# Reading the surface of ribosomal protein S16 with a nanobody

A glycine sits just past the end of a helix in 30S ribosomal protein S16, with no side chain to cover its backbone. Small and greasy residues surround it, and a proline-rich stretch runs nearby toward the protein's tail. This site was the target for a 124-residue nanobody.

The target sequence: MVVRLRLQRFGRKALPFYRIVAANARTPRDGKCLEYLGNYNPVPHKITGEKEVQLNADRIRYWLAVGAQPSDRVAWLLAKAGIMPSRPSMLKTRKPKKEAED

The starting nanobody: EVQLVESGGGLVQPGGSLRLSCAASGRTSSINYMGWYRQAPGKGRELVAGILSWNGSTGYADSVKGRFTISRDNAKNTLYLQMNSLRPEDTAVYYCAFRDLRGWYSGGDAKQYWGQGTLVTVSS

Structure prediction before any mutation:
Amino acid sequence: MVVRLRLQRFGRKALPFYRIVAANARTPRDGKCLEYLGNYNPVPHKITGEKEVQLNADRIRYWLAVGAQPSDRVAWLLAKAGIMPSRPSMLKTRKPKKEAED
Amino acid sequence: EVQLVESGGGLVQPGGSLRLSCAASGRTSSINYMGWYRQAPGKGRELVAGILSWNGSTGYADSVKGRFTISRDNAKNTLYLQMNSLRPEDTAVYYCAFRDLRGWYSGGDAKQYWGQGTLVTVSS
């Protein structure tokens, strides 16, 4: 069984709300998710323009430890939160010239 | 390329213990996940336990929690599974799997390496 960490879209068309879930990759839309892991609002509707992100880091680390495969978007969120390593540079850090490596 | 070789399987009575080993060779520096899976006759392959290389976090299937312990020896590039209080339901072929960091970000299992499997039979 392959477990994936992916976003589920909820809410209305104009107000999307995403949940981060662990789910069986072979169980498509009819498959129930295995666990709710957090939420993500990509649109800053708040007064301050902040995006809401809540992550259950302990449960996410567990699912990663049992081999769950995050989608690229989930992996990005987890790396930004420091829960997993940053994406291996596909070319982003081709030279660390920000530290004057000339 | 990573090559994985499992060992330590065998026949054991209920309540007994076994220690599985998975020796890794080749280019292991990019590996960030190591795990044990098992497949019983007529069933699909299921996760048993896993460990993350960057922080050492472990995870266990509910069916083995408290009885099995995953560990690793980085100096020997070896992954272990200590199996205690074995039950007939634990009978399966056990596989180790290593995942390359790129396999995480590609959204697939393209860079997951598997061993050949080692048979564990728990029978009275």
């Amino acid at each position: 069984m392959v477990v994936r960490l992916r976003l589920q879209r909820f809410g209305r068309k104009a107000l999307p709300f995403y949940r981060i879930v662990a789910a069986n990759a072979r169980t498509p839309r009819d498959g129930k998710c295995l666990e709710y892991l957090g939420n993500y609002n990509p649109v800053p509707h708040k007064i301050t323009g902040e995006k809401e992100v809540q992550l259950n880091a302990d449960r996410i680390r567990y699912w990663l430890a049992v081999g769950a495969q995050p989608s690229d978007r989930v992996a990005w969120l987890l790396a930004k939160a420091g829960i997993m390593p940053s994406r291996p540079s596909m070319l982003k850090t081709r030279k660390p010239k920000k530290e004057a490596e000339d | 390329e990573v090559q994985l070789v499992e060992s330590g399987g065998g026949l054991v009575q209920p309540g007994g213990s076994l220690r599985l080993s998975c020796a890794a060779s080749g280019r292991t520096s990019s590996i960030n996940y190591m795990g044990w899976y098992r497949q019983a006759p007529g069933k699909g392959r299921e996760l048993v336990a896993g460990i993350l290389s960057w922080n050492g976090s472990t995870g266990y299937a509910d069916s083995v929690k408290g009885r099995f312990t995953i560990s690793r020896d980085n100096a020997k590039n070896t992954l272990y599974l200590q199996m205690n209080s074995l039950r007939p339901e634990d009978t399966a072929v056990y596989y180790c799997a290593f995942r390359d960091l790129r396999g995480w970000y590609s959204g697939g299992d393209a860079k997951q390496y598997w061993g050949q499997g080692t048979l564990v039979t728990v029978s009275s």

All structures and outcomes here were computed, so the binding effects are plausible predictions and not measurements. Residues are numbered sequentially along each chain, without an antibody numbering scheme.

At the start, the nanobody's binding loops (CDR1, CDR2 and CDR3) gathered around that glycine, Gly67, and the target's Leu64, Ala65, Val66 and Met84. A script chose the changes, making each mutant from the best design so far, called the working design.

## Around Gly67 and the helix end

The first mutant was R99Y+W104L, both in CDR3. The binder's Arg99 had hydrogen-bonded to the backbone of the target's Gly67, while Trp104 lay against Leu64, Ala68, Pro70 and Met84. Introducing the pair lowered predicted binding. No reliable pose emerged, and the loss could not be assigned to either change.

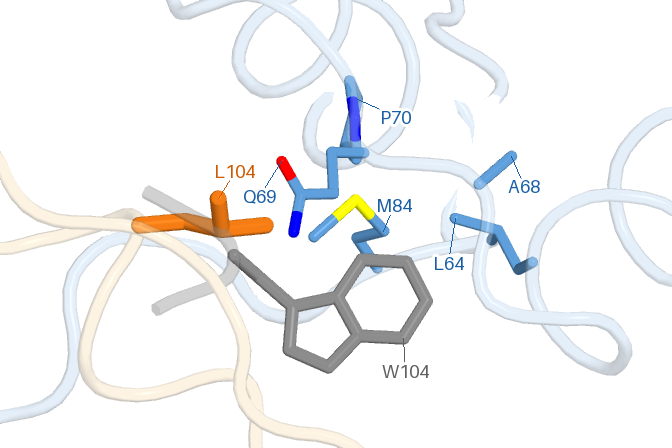
W104L beside target Leu64, Ala68, Pro70 and Met84, with the old side chain in gray, the new one in orange and target residues in blue. Dashes in these pictures mark polar contacts in a single prediction; the text counts only contacts that most of the models share.

L52I altered a CDR2 leucine resting on the target's Leu64 and Ala65. Carrying it, the modeled complex appeared less stable than the working design, and its geometry was uncertain. Isoleucine is just as greasy but branches closer to the backbone, so shape may matter here.

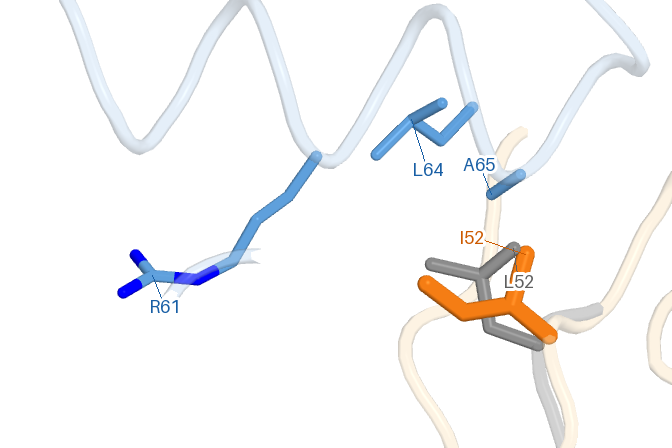
L52I near target Arg61, Leu64 and Ala65.

Y33H+R99Y replaced both the CDR1 tyrosine covering the target's Ala65, Val66 and Gly67 and the arginine bonded to Gly67. Predicted affinity stayed about where it was. With no trustworthy pose, the contacts could not explain why, and the starting sequence remained the working design.

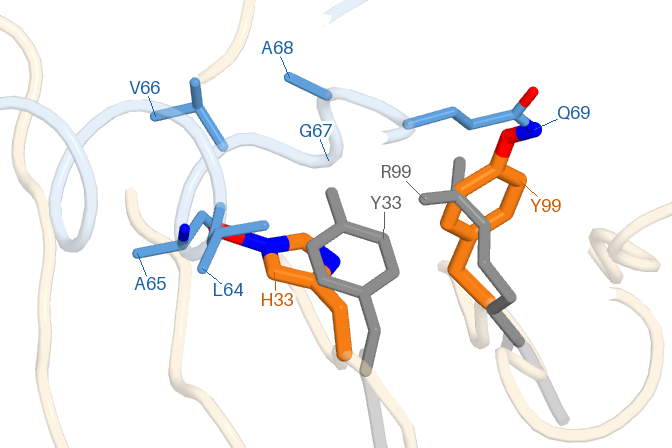
Y33H+R99Y beside the target stretch from Leu64 to Gln69.

## CDR1 and the target's tail

T28Y+I31T changed two CDR1 residues that had no steady contact with the target. When the pair was modeled, the complex was stabilized, and this mutant became the working design.

The nanobody shifted. Its Tyr28 lay against the target's Leu91 and Thr93, pairing backbones with the former and hydrogen-bonding to the latter, while Thr31 only grazed Met84, Pro85 and Pro88. Binder Gly26 and Ser30 formed backbone hydrogen bonds with Thr93 and Ser89, and Ser25 reached Lys95. This strand-like pairing probably outweighed the contacts CDR3 gave up with Pro70, Ala75 and Arg87.

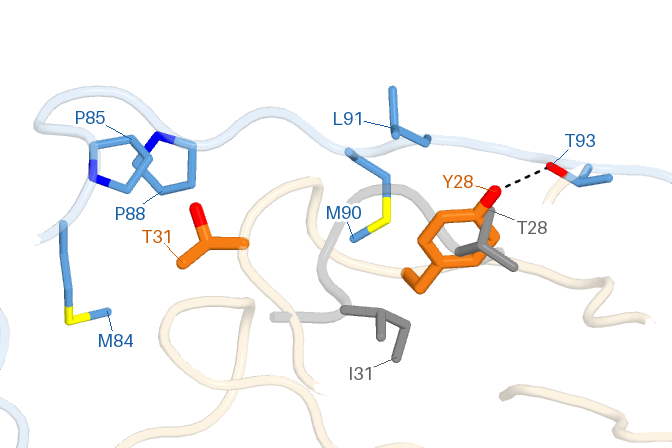
T28Y+I31T with target Pro85, Leu91 and Thr93, the old binder laid onto the new pose.

## The side chains of CDR2 and CDR3, and their CDR1 neighbors

D100E+Y105W enlarged two CDR3 residues. Asp100 had no regular partner, and Tyr105 now only brushed the target's Asp72. The predicted effect on binding was strongly unfavorable. The model could not place the mutant reliably, and such sparse starting contacts offered no explanation.

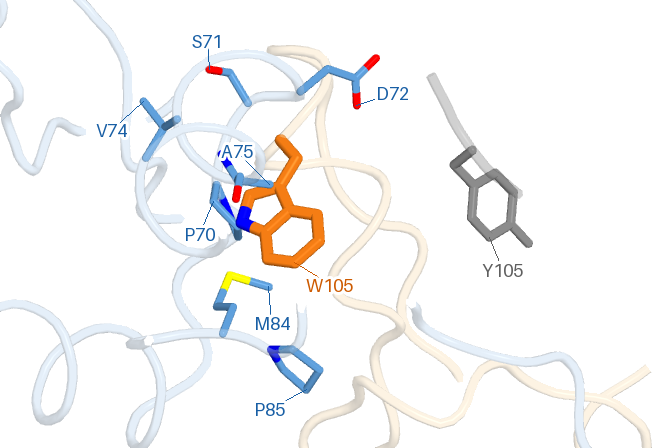
Y105W near target Asp72, Ala75 and Met84, overlaid on the earlier pose.

W54V shrank a CDR2 tryptophan that spanned the target's Leu64, Met84 and Pro85 and hydrogen-bonded to the backbone of Ile83. Introducing it sharply lowered predicted binding and left the pose unresolved. Valine probably covered too little of this greasy patch, and it has no ring NH to donate a hydrogen bond.

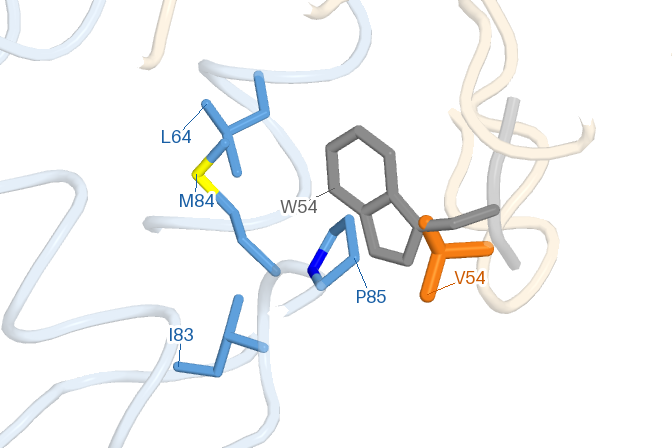
W54V with target Leu64, Ile83, Met84 and Pro85.

Y28W+G59P changed the tyrosine lying along the target's Leu91 and Thr93, plus a CDR2 glycine that skimmed Ala65 and Val66. Carrying both, the modeled complex appeared far less stable, with no dependable arrangement. Either the larger ring or proline's rigid backbone could have been responsible.

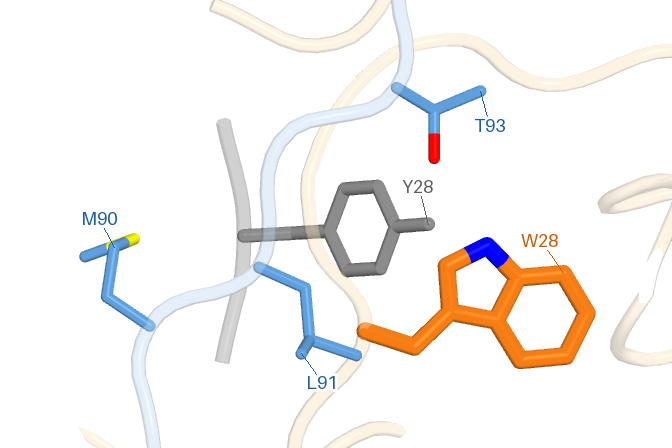
Y28W near target Met90, Leu91 and Thr93, overlaid on the earlier pose.

L52V+Y105F trimmed the leucine on the target's Leu64 and Ala65 and removed the hydroxyl from the tyrosine near Asp72. Predicted affinity fell steeply. No clear pose was found and the two changes could not be separated, although valine shares the early branching of the isoleucine tried at position 52.

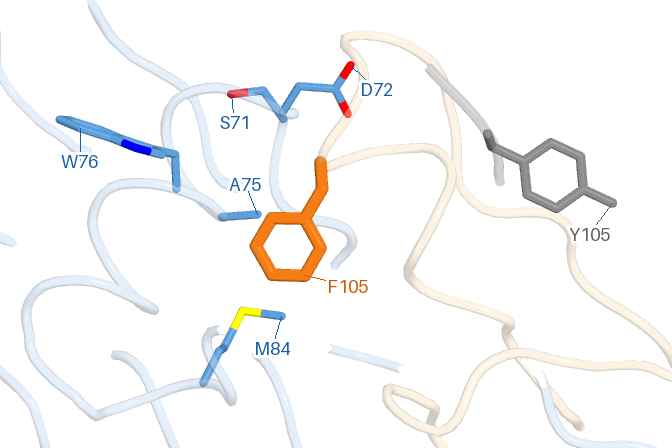
Y105F near target Asp72, Ala75 and Met84, overlaid on the earlier pose.

G26S added a side chain to the CDR1 glycine whose backbone paired with the target's Thr93. When it was modeled, the complex was greatly destabilized and its pose became uncertain. Glycine can adopt backbone angles that most residues find costly, and the pairing may have needed that freedom.

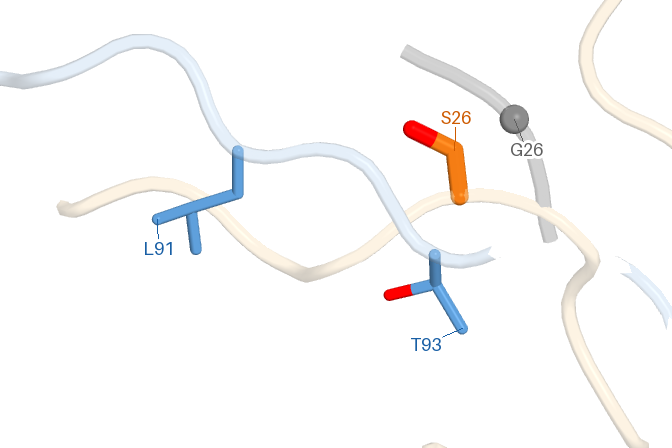
G26S by target Leu91 and Thr93, overlaid on the earlier pose.

Y33F+S57V made two binder positions less polar. Tyr33 had covered the target's Ala65, Val66 and Gly67, while Ser57 in CDR2 had only lightly met Arg61 and Ala65. The predicted effect was strongly favorable, and both changes entered the working design.

Phe33 kept the same partners, and Val57 settled against Arg61. Dropping a hydroxyl may have suited the nonpolar helix end, and valine could rest on the hydrocarbon part of the arginine. Neither change was tried alone, so the credit belongs to the pair.

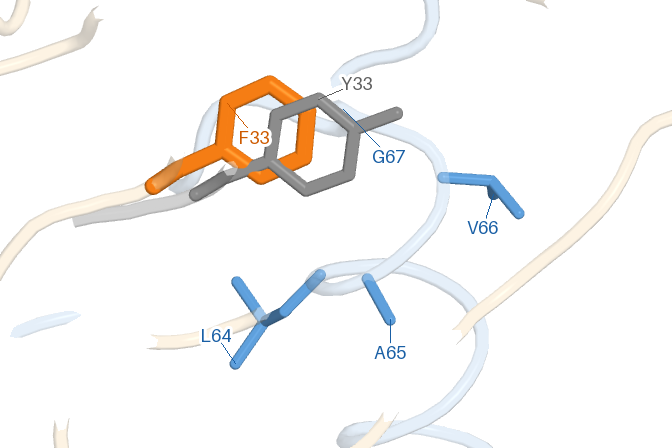
Y33F over target Leu64, Ala65, Val66 and Gly67.

## Along Leu91 and Thr93, and back to the helix

Y28F+W54M altered two aromatic residues, the tyrosine on the target's Leu91 and Thr93 and the tryptophan on Leu64, Ile83, Met84 and Pro85. Introducing them greatly lowered predicted binding, and no convincing pose remained. Their shares of the loss were unknown, but methionine, like valine, lacks tryptophan's broad ring and hydrogen-bond donor.

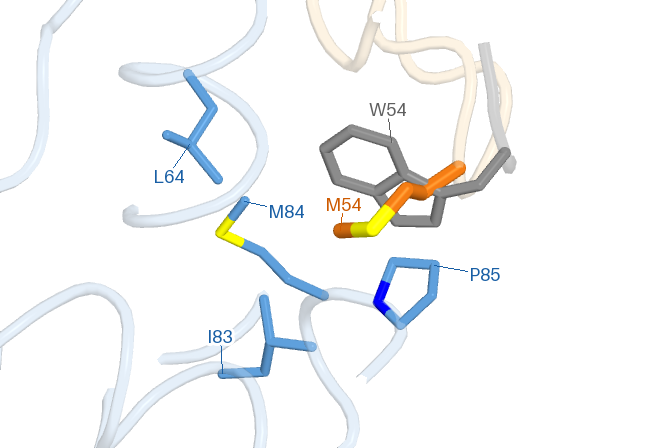
W54M with target Leu64, Ile83, Met84 and Pro85, overlaid on the earlier pose.

Y28T restored the original threonine in place of the tyrosine on the target's Leu91 and Thr93. Carrying this single change, the modeled complex appeared less stable. Thr28 found no lasting partner, and binder Ser25, Gly26 and Arg27 lost their contacts with Lys95, Thr93 and Lys92. The tyrosine therefore seemed to hold its neighbors against the tail too.

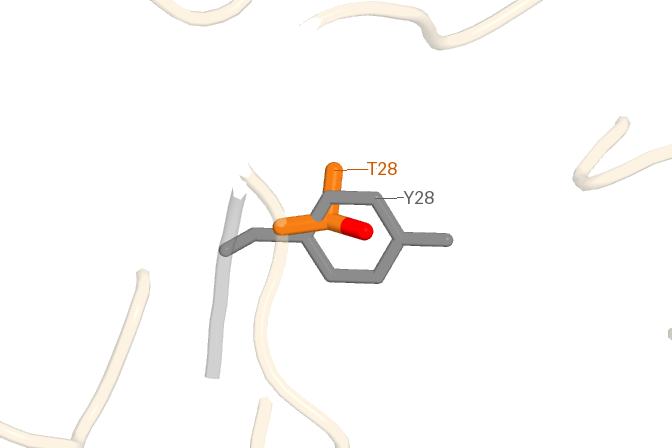
Y28T, with the old binder laid onto the new pose and no target residue near enough to draw.

L52F+R99K changed the leucine on the target's Leu64 and Ala65, along with the arginine that bonded to Gly67 and leaned on Gln69. Predicted affinity dropped a long way, without a credible pose. Phenylalanine may have crowded the helix, or lysine may have lacked arginine's reach and hydrogen-bonding geometry despite keeping the charge.

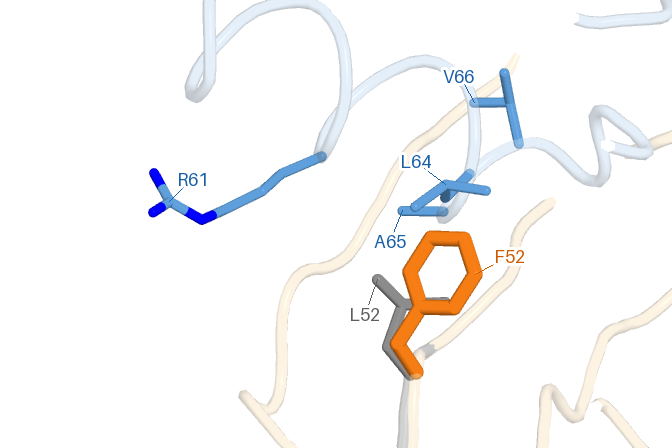
L52F near target Arg61, Leu64, Ala65 and Val66, overlaid on the earlier pose.

Y28T+F33R removed the ring on the target's Leu91 and Thr93 and the ring over Ala65, Val66 and Gly67. When the pair was modeled, the complex was destabilized.

In a shifted pose, binder Arg33 hydrogen-bonded to the backbones of Ala65 and Val66, and Tyr105 met the target's Arg87. Positions 25 to 28 again lost their hold on the tail. Y28T alone had done that, so the arginine's own effect was unclear, but its new bonds did not make up the loss.

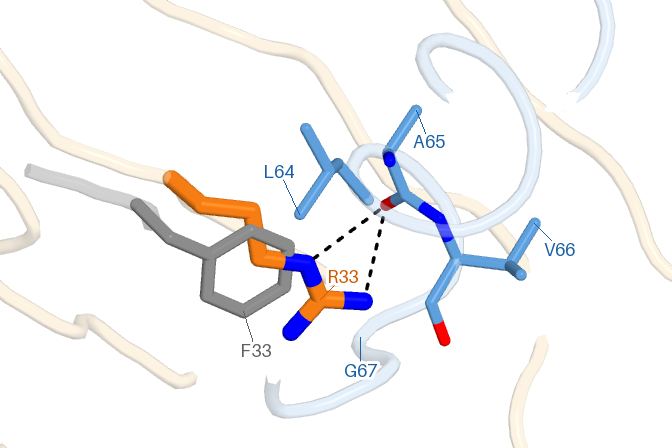
F33R beside target Leu64, Ala65, Val66 and Gly67.

## Backbone contacts at Thr93 and Gly67

G26A added just a methyl group to the glycine paired with the target's Thr93. The predicted effect on binding was heavily unfavorable. The nanobody moved, Ala26 made no steady contact, and Tyr28 lost its backbone bond to Leu91. Ser25 and Arg27 also left the tail. As with serine, the likely cause was a restricted backbone or too little room.

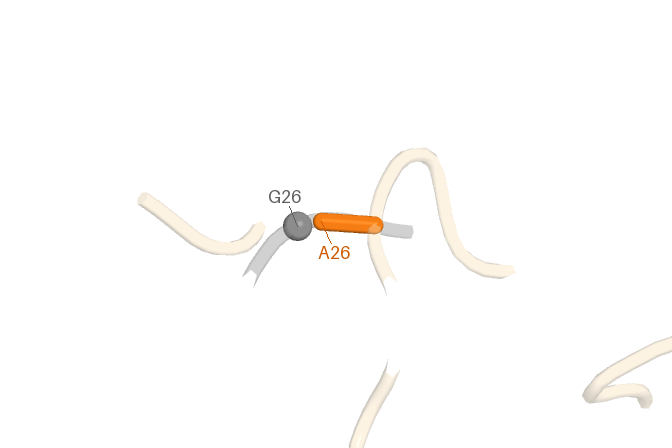
G26A, with the old binder laid onto the new pose and no target residue within drawing range.

R99Y, now on its own, replaced the arginine that bonded to the target's Gly67 and touched Gln69. Introducing it cut predicted binding substantially. Tyr99 had no consistent partner, and as the pose shifted, binder Arg27, Thr31 and Asn77 lost Lys92, Pro85 and Thr93. Arginine probably helped fix this orientation, although the earlier neutral result with Y33H suggested that its importance depended on context.

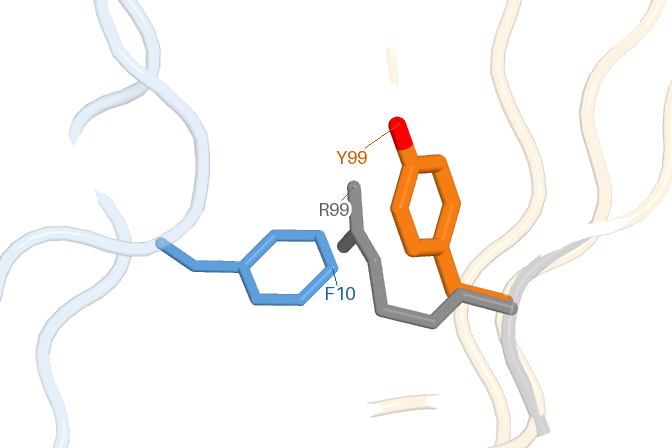
R99Y with target Phe10, the old binder laid onto the new pose.

G26N returned to the glycine paired with the target's Thr93. Carrying it, the modeled complex appeared less stable. The Thr93 bond disappeared, Tyr28 let go of Leu91, and Ser25 lost Lys95. Asparagine tolerates glycine-like backbone angles better than alanine or serine does, which may explain why the penalty was milder.

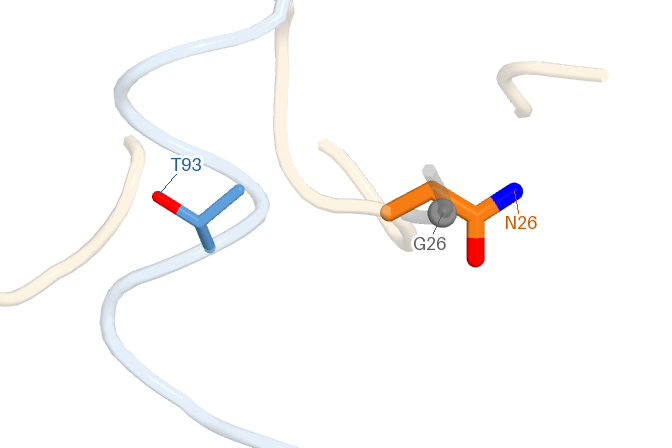
G26N next to target Thr93.

## CDR3 between Pro70 and Pro88

W104L replaced a tryptophan that, in the working design, only skimmed the target's Asp72 and Ala75. Predicted affinity increased, and the change was carried forward.

Leu104 nestled against Pro70, Asp72 and Ala75, and the neighboring Tyr105 gained contact with Met84 and Pro85, although binder Asp109 lost a salt bridge to the target's Arg4. The smaller side chain probably let CDR3 sit more snugly. The same change had appeared in the first mutant, but there it came with R99Y and replaced a well-packed tryptophan.

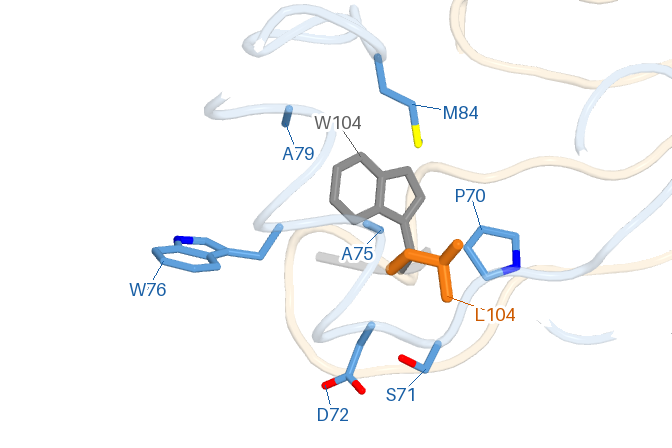
W104L among target Pro70, Asp72, Ala75 and Met84.

T31V+Y105I changed two residues on the target's Pro85. Thr31 rested against it, while Tyr105 bonded to its backbone and also covered Met84, Ser86 and Pro88. When the pair was modeled, the complex was severely destabilized.

Neither new residue kept a steady contact. The nanobody shifted, bringing Leu101 onto the target's Leu64 and Gly67 and Arg102 onto Arg87, while positions 25 to 27 left the tail. Both changes removed a hydroxyl and one removed a ring, so either could have loosened the fit.

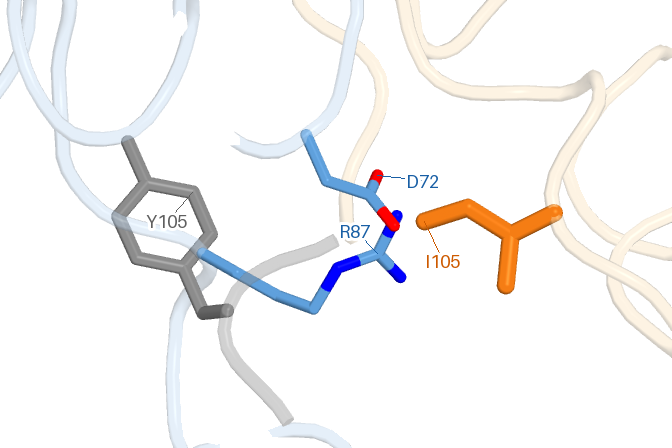
Y105I with target Asp72 and Arg87, the old binder laid onto the new pose.

## What S16 wants from a binder

The best design carried T28Y+I31T+Y33F+S57V+W104L. It was predicted to bind far better than the starting nanobody, with a confidently modeled interface.

Its sequence: EVQLVESGGGLVQPGGSLRLSCAASGRYSSTNFMGWYRQAPGKGRELVAGILSWNGVTGYADSVKGRFTISRDNAKNTLYLQMNSLRPEDTAVYYCAFRDLRGLYSGGDAKQYWGQGTLVTVSS

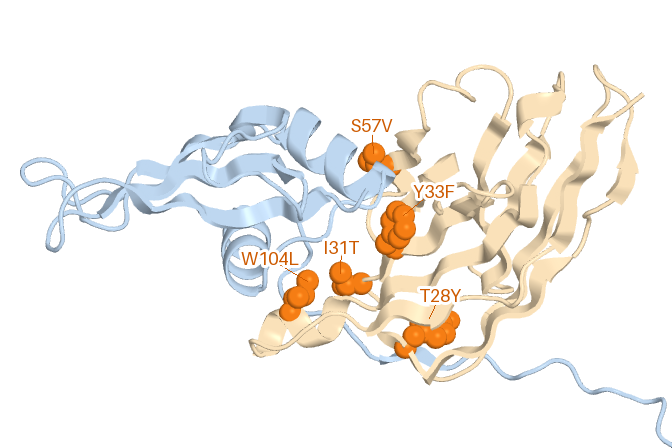
The whole final complex, with the target in pale blue, the binder in pale orange and side chains that differ from the start as orange spheres.

Along the target's tail, the predictions favored backbone pairing with Ser89, Leu91 and Thr93, supplied by binder Ser30, Tyr28 and Gly26. Position 26 did best as glycine, and position 28 as tyrosine, whose side chain could lie along the strand.

At the helix end, they favored nonpolar cover, with Leu52 on the target's Leu64 and Ala65 and, as a pair, Phe33 over Ala65 and Gly67 and Val57 on Arg61. Arg99 supplied a hydrogen bond to Gly67's exposed backbone.

Around the target's Met84 and Pro85, they favored rings that also donate hydrogen bonds: Trp54 to the backbone of Ile83 and Tyr105 to that of Pro85, though Tyr105 was only ever changed alongside another residue. In this pose, the spot by Pro70 and Ala75 preferred leucine to tryptophan at position 104.

The predictions argued against adding a side chain at binder position 26, shrinking Tyr28 or Trp54, reshaping Leu52, or exchanging Arg99 for tyrosine in this pose. Even changes as conservative as G26A and L52I lowered predicted binding.